Mutating a minibinder against a ribosomal-protein-alanine acetyltransferase

The target was the ribosomal-protein-alanine acetyltransferase of Candidatus Avacidaminococcus intestinavium, and the starting design was a 67-residue minibinder. All structures and binding outcomes described here came from computation, not measurement.

Target sequence: MGKTAKEGIATRELSASDLKVVQAIGQESFHDSWAVESWLAELNSSITKYIVLEQEGIIKGFAGFWLIAGEAQVTRVAVAKDERGKGLGKMLTEALVAAAWKEGAEAVTLEVRKSNLTAQTVYAKTGFTVSGVRPNYYEDNREDAIIMWLYR

Starting design: MKYVIYLKLRDKEGKELVKRFTFTRSTAAEVAELIQEFYEEYASKDEENKEELLDLVREIVRLKRQQ

Folding the sequences together gives this model.
Amino acid sequence: MGKTAKEGIATRELSASDLKVVQAIGQESFHDSWAVESWLAELNSSITKYIVLEQEGIIKGFAGFWLIAGEAQVTRVAVAKDERGKGLGKMLTEALVAAAWKEGAEAVTLEVRKSNLTAQTVYAKTGFTVSGVRPNYYEDNREDAIIMWLYR
Amino acid sequence: MKYVIYLKLRDKEGKELVKRFTFTRSTAAEVAELIQEFYEEYASKDEENKEELLDLVREIVRLKRQQ
């Protein structure tokens, strides 16, 4: 069920027809965007869940996870570059966590760049806490990853 | 690039099982699903086996996130 409480904002399942827009948003947010083949594999898997956030029918962000044995492993969370700073990241993260609980997750975990303080703040406001650091995790600049967890 | 990983767990009769999996970054979700299916079909559902499964899935996801 989509939620339209704040100016036509809703979330829904990501589908293959969304991939052109989703890939464009991913290119703005990540060093490496996933190729179509990788996206199709994600969408065809029974362990994955991907959602888009729309405002008035226009995709503004996407997120997803893998769920195995009660543990949802967030793969990506992204908001379109020109839509950042408007609270959409928090709304998208909250929707993703709700989807994880609905799918039976007992915990949600993610990794985020040490330098990405904005995302870390969004996750903290959603209830995630820092559990550790993975040194030299990101291949592009050897930046540390901050490991964050949220328990049901 | 091809990755090789091993799931080591105890089956429902208490025997040790070792299962080899290969994947690429584009097939990582498919392999994680196969690993879960193997676990569900053959593994005893104890804490040790669950942690082995989760450790392996975490490793695969980490490689997927890195691209």

The binder laid two helices across a strand bearing the target's Trp66 and Ile68. Binder residues Ala28, Ala29, Ala32, Ile60, Val61 and Lys64 surrounded the tryptophan, while Gln36, Leu53 and Val57 met the isoleucine. Around this patch, the binder's Arg25, Arg58, Lys64 and Arg65 formed salt bridges with the target's Glu139, Glu71, Glu42 and Glu111, respectively. Each candidate was compared with the parent sequence, meaning the best design up to that point.

1. With Ala28Leu and Leu53Tyr, the binder was predicted to bind far worse. The larger side chains still touched the target's Trp66 and Ile68, respectively, but the binder's Gln36 lost Ile68. The added bulk may have crowded the patch.

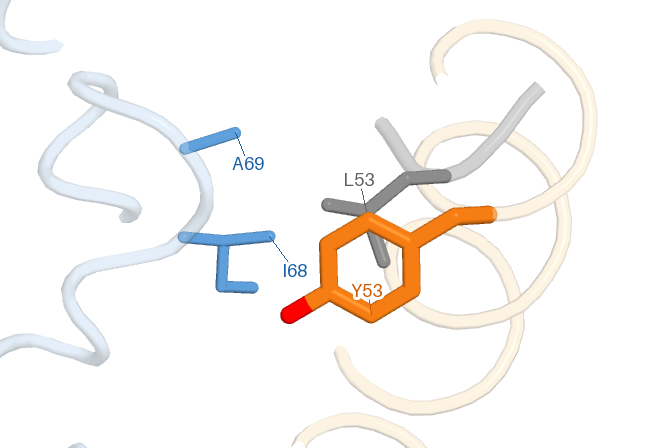
Leu53Tyr beside target Ile68 and Ala69, with the old side chain gray, the new one orange and target residues blue. In every panel, a dashed line is a polar contact in that particular model; the description keeps to bonds found in a majority of the models.

2. Glu33Ala with Leu54Glu appeared, in the model, to compromise binding severely. Glu33 had hydrogen-bonded to the target's Ser45 and Ser46, whereas alanine only touched Ile47. On the second helix, Glu54 replaced a nonpolar contact with a negative charge beside the target's Glu71, probably a repulsive arrangement.

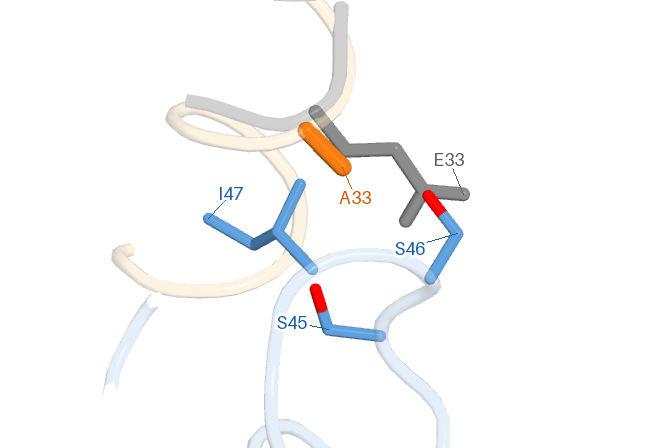
Glu33Ala with target Ser45, Ser46 and Ile47.

3. Once the binder acquired Ile60Val and Gln67Arg, the complex was expected to be much less stable. The shorter Val60 still met the target's Trp66, and the terminal residue only grazed the target in either form. The binder's Arg65 lost its hydrogen bond to target Gln73, but the contacts hardly explained so large a decline.

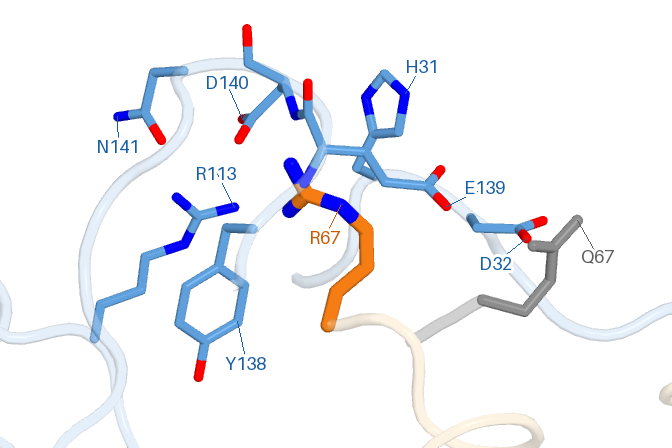
Gln67Arg near target His31, Tyr138 and Glu139, with the old binder laid onto the new pose.

4. The Leu53Phe and Ile60Gln candidate was computed to be strongly detrimental, and no reliable binding arrangement emerged. The original second-helix residues had rested on the target's Ile68 and Trp66. A rigid ring at the former, or a polar amide at the latter, may have fitted poorly.

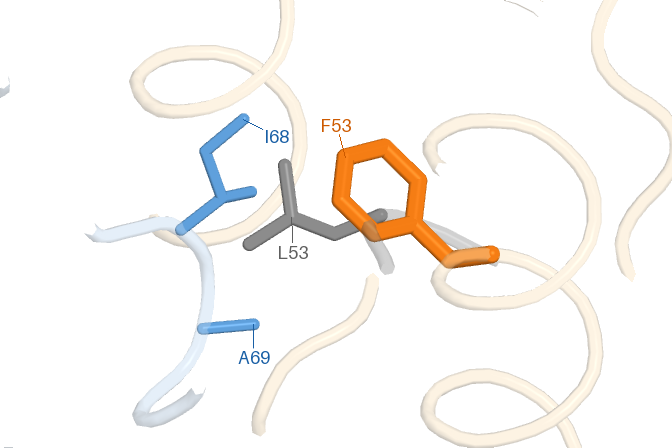
Leu53Phe with target Ile68 and Ala69.

5. For Val61Tyr with Lys64Leu, predicted affinity fell steeply. Tyr61 kept the valine's contacts with the target's Trp66 and Gln73. Leu64, however, gave up the lysine's packing against target Trp34 and Trp66 and its salt bridge to Glu42, suggesting that both length and charge were useful there.

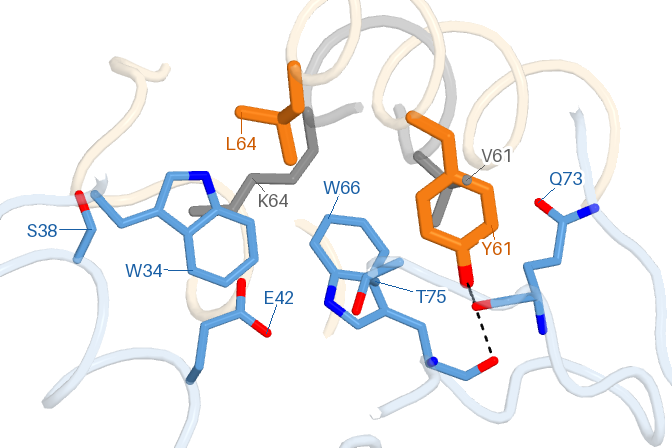
Val61Tyr and Lys64Leu among target Trp34, Glu42, Trp66 and Gln73.

6. Introducing Ser26Phe and Val61Ile greatly lowered predicted affinity and left the placement of the binder uncertain. Ser26, in a loop, had only brushed the target's Ser38 and Ala41, while Val61 had sat against Trp66 and Gln73. Either site may have lacked room for a larger residue.

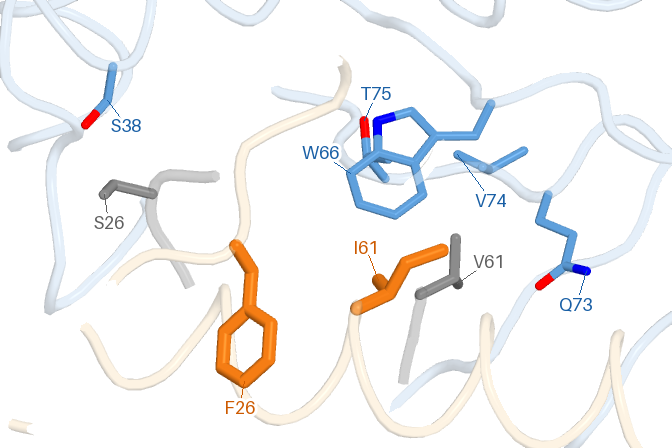
Val61Ile and Ser26Phe with target Ser38, Trp66 and Gln73.

7. As for Glu30Asp with Arg58Met, the binder was modelled as binding far worse, without a dependable pose. Glu30 had scarcely reached the target, so the likelier cause was that neutral methionine could not reproduce the salt bridge from Arg58 to target Glu71.

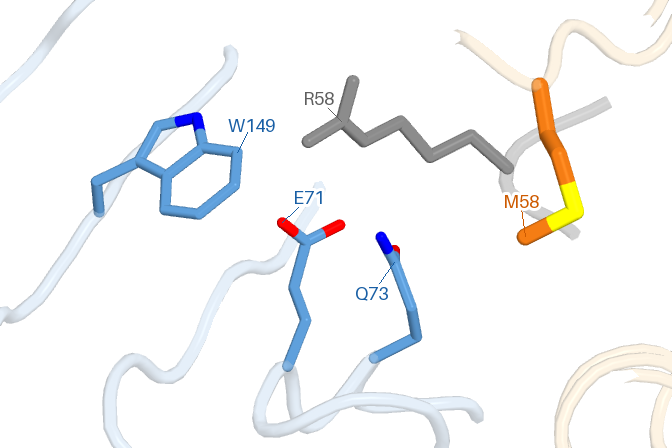
Arg58Met near target Glu71, Gln73 and Trp149, with the candidate laid onto the earlier design's pose.

8. According to the calculations, Glu33Tyr with Arg62His weakened binding substantially. Like alanine before it, Tyr33 touched the target's Ile47 but made no hydrogen bonds to the neighbouring serines. His62 still lay against target Tyr137 but lost the backbone hydrogen bond to it.

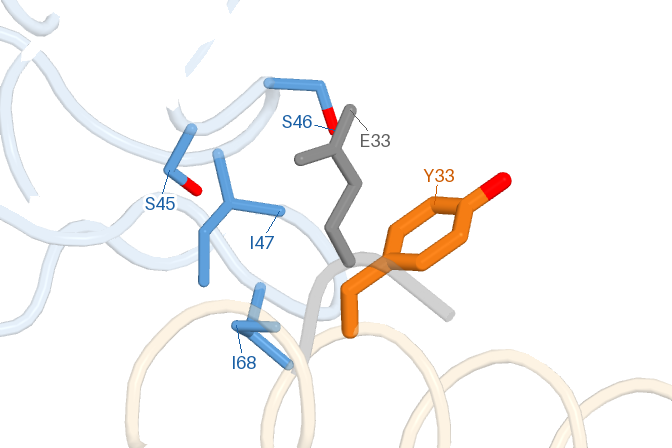
Glu33Tyr with target Ser45, Ser46, Ile47 and Ile68.

9. With Ala32Ile and Ile60Leu in place, the predicted complex was far less stable. Both residues retained the target's Trp66, and Ile32 also reached Ser45 and Ile47. Yet the binder's Ala29 and Glu33 lost packing, as though the branched side chain had pushed the first helix away.

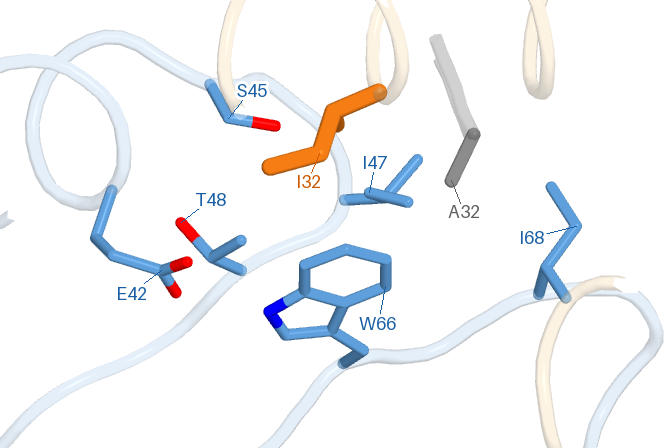
Ala32Ile among target Ser45, Ile47 and Trp66.

10. The pair Ser26Ala and Gln36Asn was predicted to be highly detrimental. Ala26 gained contact with the target's Glu37, and Asn36 kept Ile68 while hydrogen-bonding to the backbone of Ala69. Farther away, the binder's Arg62 lost its hydrogen bond to target Tyr137, but the contacts offered no clear explanation.

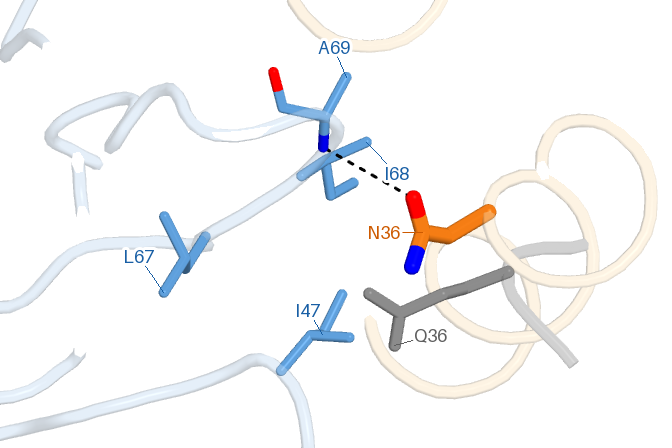
Gln36Asn with target Ile47, Ile68 and Ala69.

11. For Ala29Pro with Glu33Ser, computed affinity fell, though less drastically. Pro29, early in the first helix, kept the target's Glu42 and Trp66 and added Ala41. Ser33 was apparently too short to restore the glutamate's hydrogen bonds to target Ser45 and Ser46.

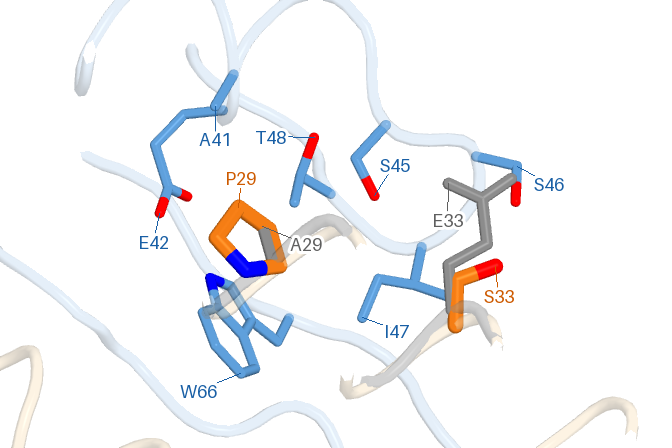
Ala29Pro and Glu33Ser with target Ala41, Glu42, Ser46 and Trp66.

12. Together, Glu13Asp and Arg62Lys raised predicted affinity, and this candidate became the parent sequence. Loop position 13 had no steady target contact in either form. Lys62 still packed against the target's Tyr137 and the like-charged Arg134, though without the backbone hydrogen bond. The binder's Lys64 gained contacts with target Thr75 and Arg76, and Gln66 with Phe30, so the benefit may have been indirect.

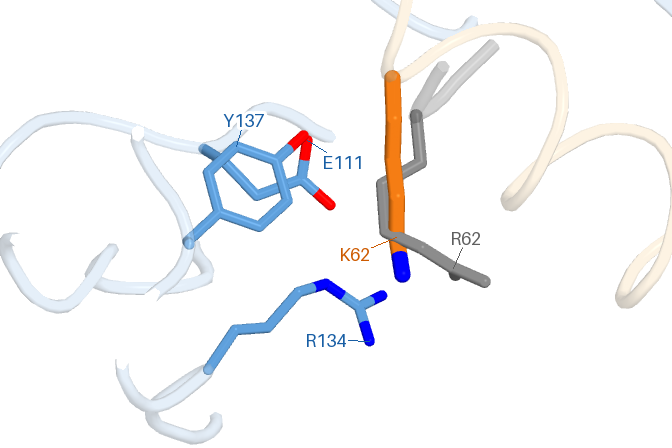
Arg62Lys with target Glu111, Arg134 and Tyr137.

13. Given Ala32Met and Gln67Pro, the binder was expected to bind far worse. Met32 reached beyond the target's Trp66 to Ile47 and Ile68. In the current parent sequence, Gln67 had made hydrogen bonds with target Val77, Glu111, Arg113, Tyr123 and Tyr138. Proline, which cannot donate such bonds, merely rested on Asp32, and the binder's Arg25 also lost its salt bridge.

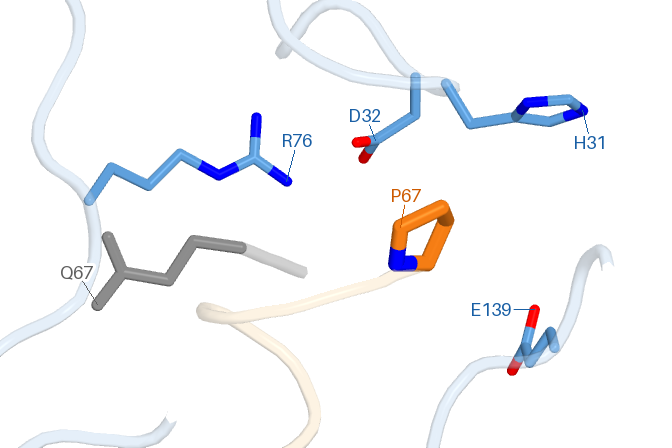
Gln67Pro near target His31, Asp32, Arg76 and Glu139, with the old binder laid onto the new pose.

14. In the predictions, Ala29Leu with Arg58Phe badly compromised binding, and no trustworthy pose was found. Leucine added bulk where alanine had met the target's Trp66, while phenylalanine removed the charge that had paired with Glu71. Either could have been responsible.

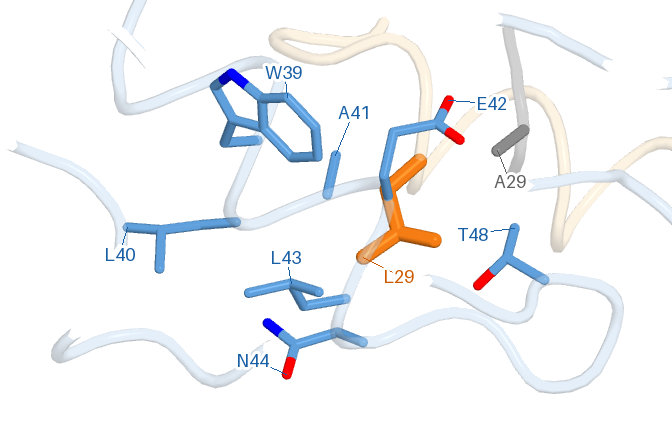
Ala29Leu near target Ala41, Glu42 and Thr48, with the candidate laid onto the earlier design's pose.

15. When the binder acquired Arg65Lys and Gln66Asn, the complex was predicted to be more stable, and both were carried into the parent sequence. Lys65 preserved the arginine's salt bridge to target Glu111 and its hydrogen bonds to Gln73 and Val74, while losing Thr75 and Thr109 and gaining Tyr137. Asn66 left the glutamine's partners, Phe30, Asp32 and Arg76, to hydrogen-bond with target Glu139 through both backbone and side chain. The binder's Gln67 also bonded to Glu139 and His31, suggesting a better-anchored tail.

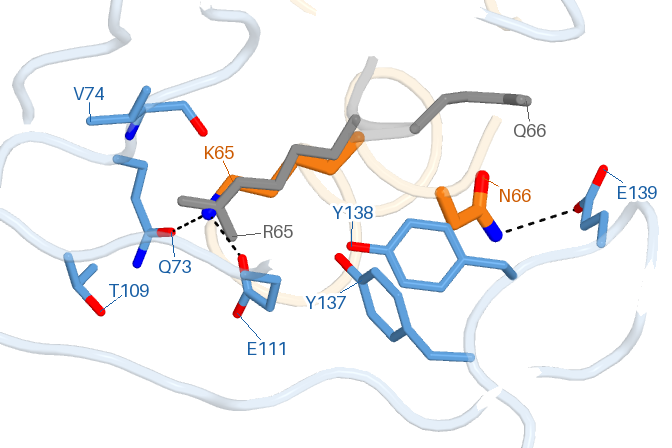
Arg65Lys and Gln66Asn with target Gln73, Glu111, Tyr137 and Glu139.

16. The Lys50Gly and Lys65Glu candidate was computed to be severely detrimental and could not be placed with confidence. Glycine removed the side chain that had touched the target's Ala69 and may have loosened the second helix. Glu65 reversed the charge that had paired with target Glu111, probably turning attraction into repulsion.

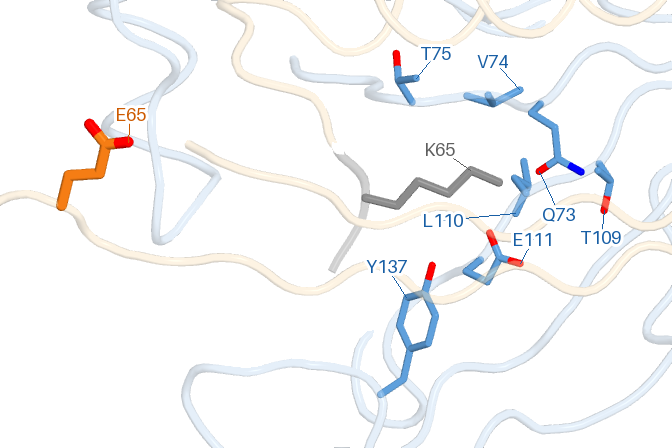
Lys65Glu near target Gln73, Val74 and Glu111, with the candidate laid onto the earlier design's pose.

17. For Ala29Leu with Arg58Phe, now applied to the updated parent sequence, predicted affinity again fell sharply, with no credible pose. Ala29 had sat against the target's Glu42 and Trp66, and Arg58 had bridged to Glu71. The remodelled tail evidently did not compensate for replacing them.

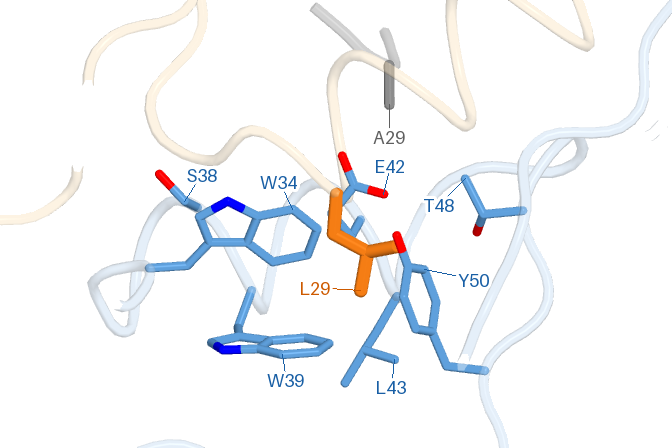
Ala29Leu near target Ser38, Glu42 and Leu43, with the candidate laid onto the earlier design's pose.

18. Combining Glu30Leu and Arg58Phe also lowered predicted affinity greatly and left the pose unresolved. Glu30 had been only marginally in contact with the target's Ala41. Every candidate lacking Arg58 had fared this way, which implicated its salt bridge to target Glu71, although that position was never mutated alone.

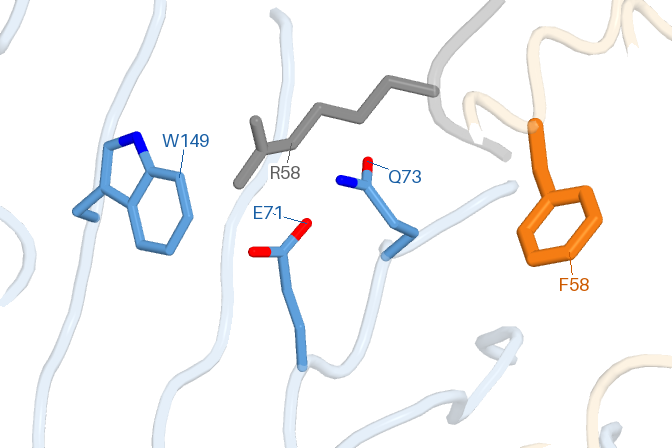
Arg58Phe near target Glu71, Gln73 and Trp149, with the candidate laid onto the earlier design's pose.

The best design overall was candidate 15, which carried Glu13Asp, Arg62Lys, Arg65Lys and Gln66Asn. It was predicted to bind better than the starting design, through a confidently modelled interface.

Final design: MKYVIYLKLRDKDGKELVKRFTFTRSTAAEVAELIQEFYEEYASKDEENKEELLDLVREIVKLKKNQ

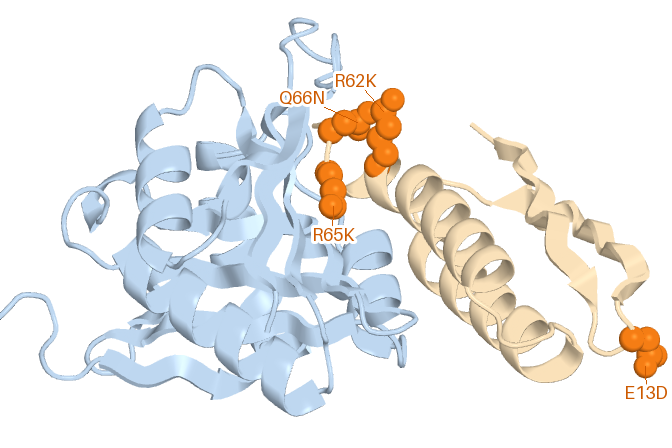
The whole final complex, with the target pale blue, the binder pale orange and side chains that differ from the start shown as orange spheres.

Because mutations came in pairs, the preferences of individual positions remained inferences. Over the target's Trp66 and Ile68, the predictions favored compact nonpolar binder residues: alanine at 28, 29 and 32, with Leu53, Val57, Ile60 and Val61. Around that patch they favored positive side chains at binder positions 58, 64 and 65, facing the target's Glu71, Glu42 and Glu111, and a glutamate at 33 long enough to hydrogen-bond with target Ser46. Near the target's Tyr137 and Glu139, they favored lysine at 62 and 65, followed by the hydrogen-bonding amides Asn66 and Gln67. They argued against enlarging the central side chains, removing the salt bridges, placing acidic residues beside the target's glutamates, or ending the tail with proline.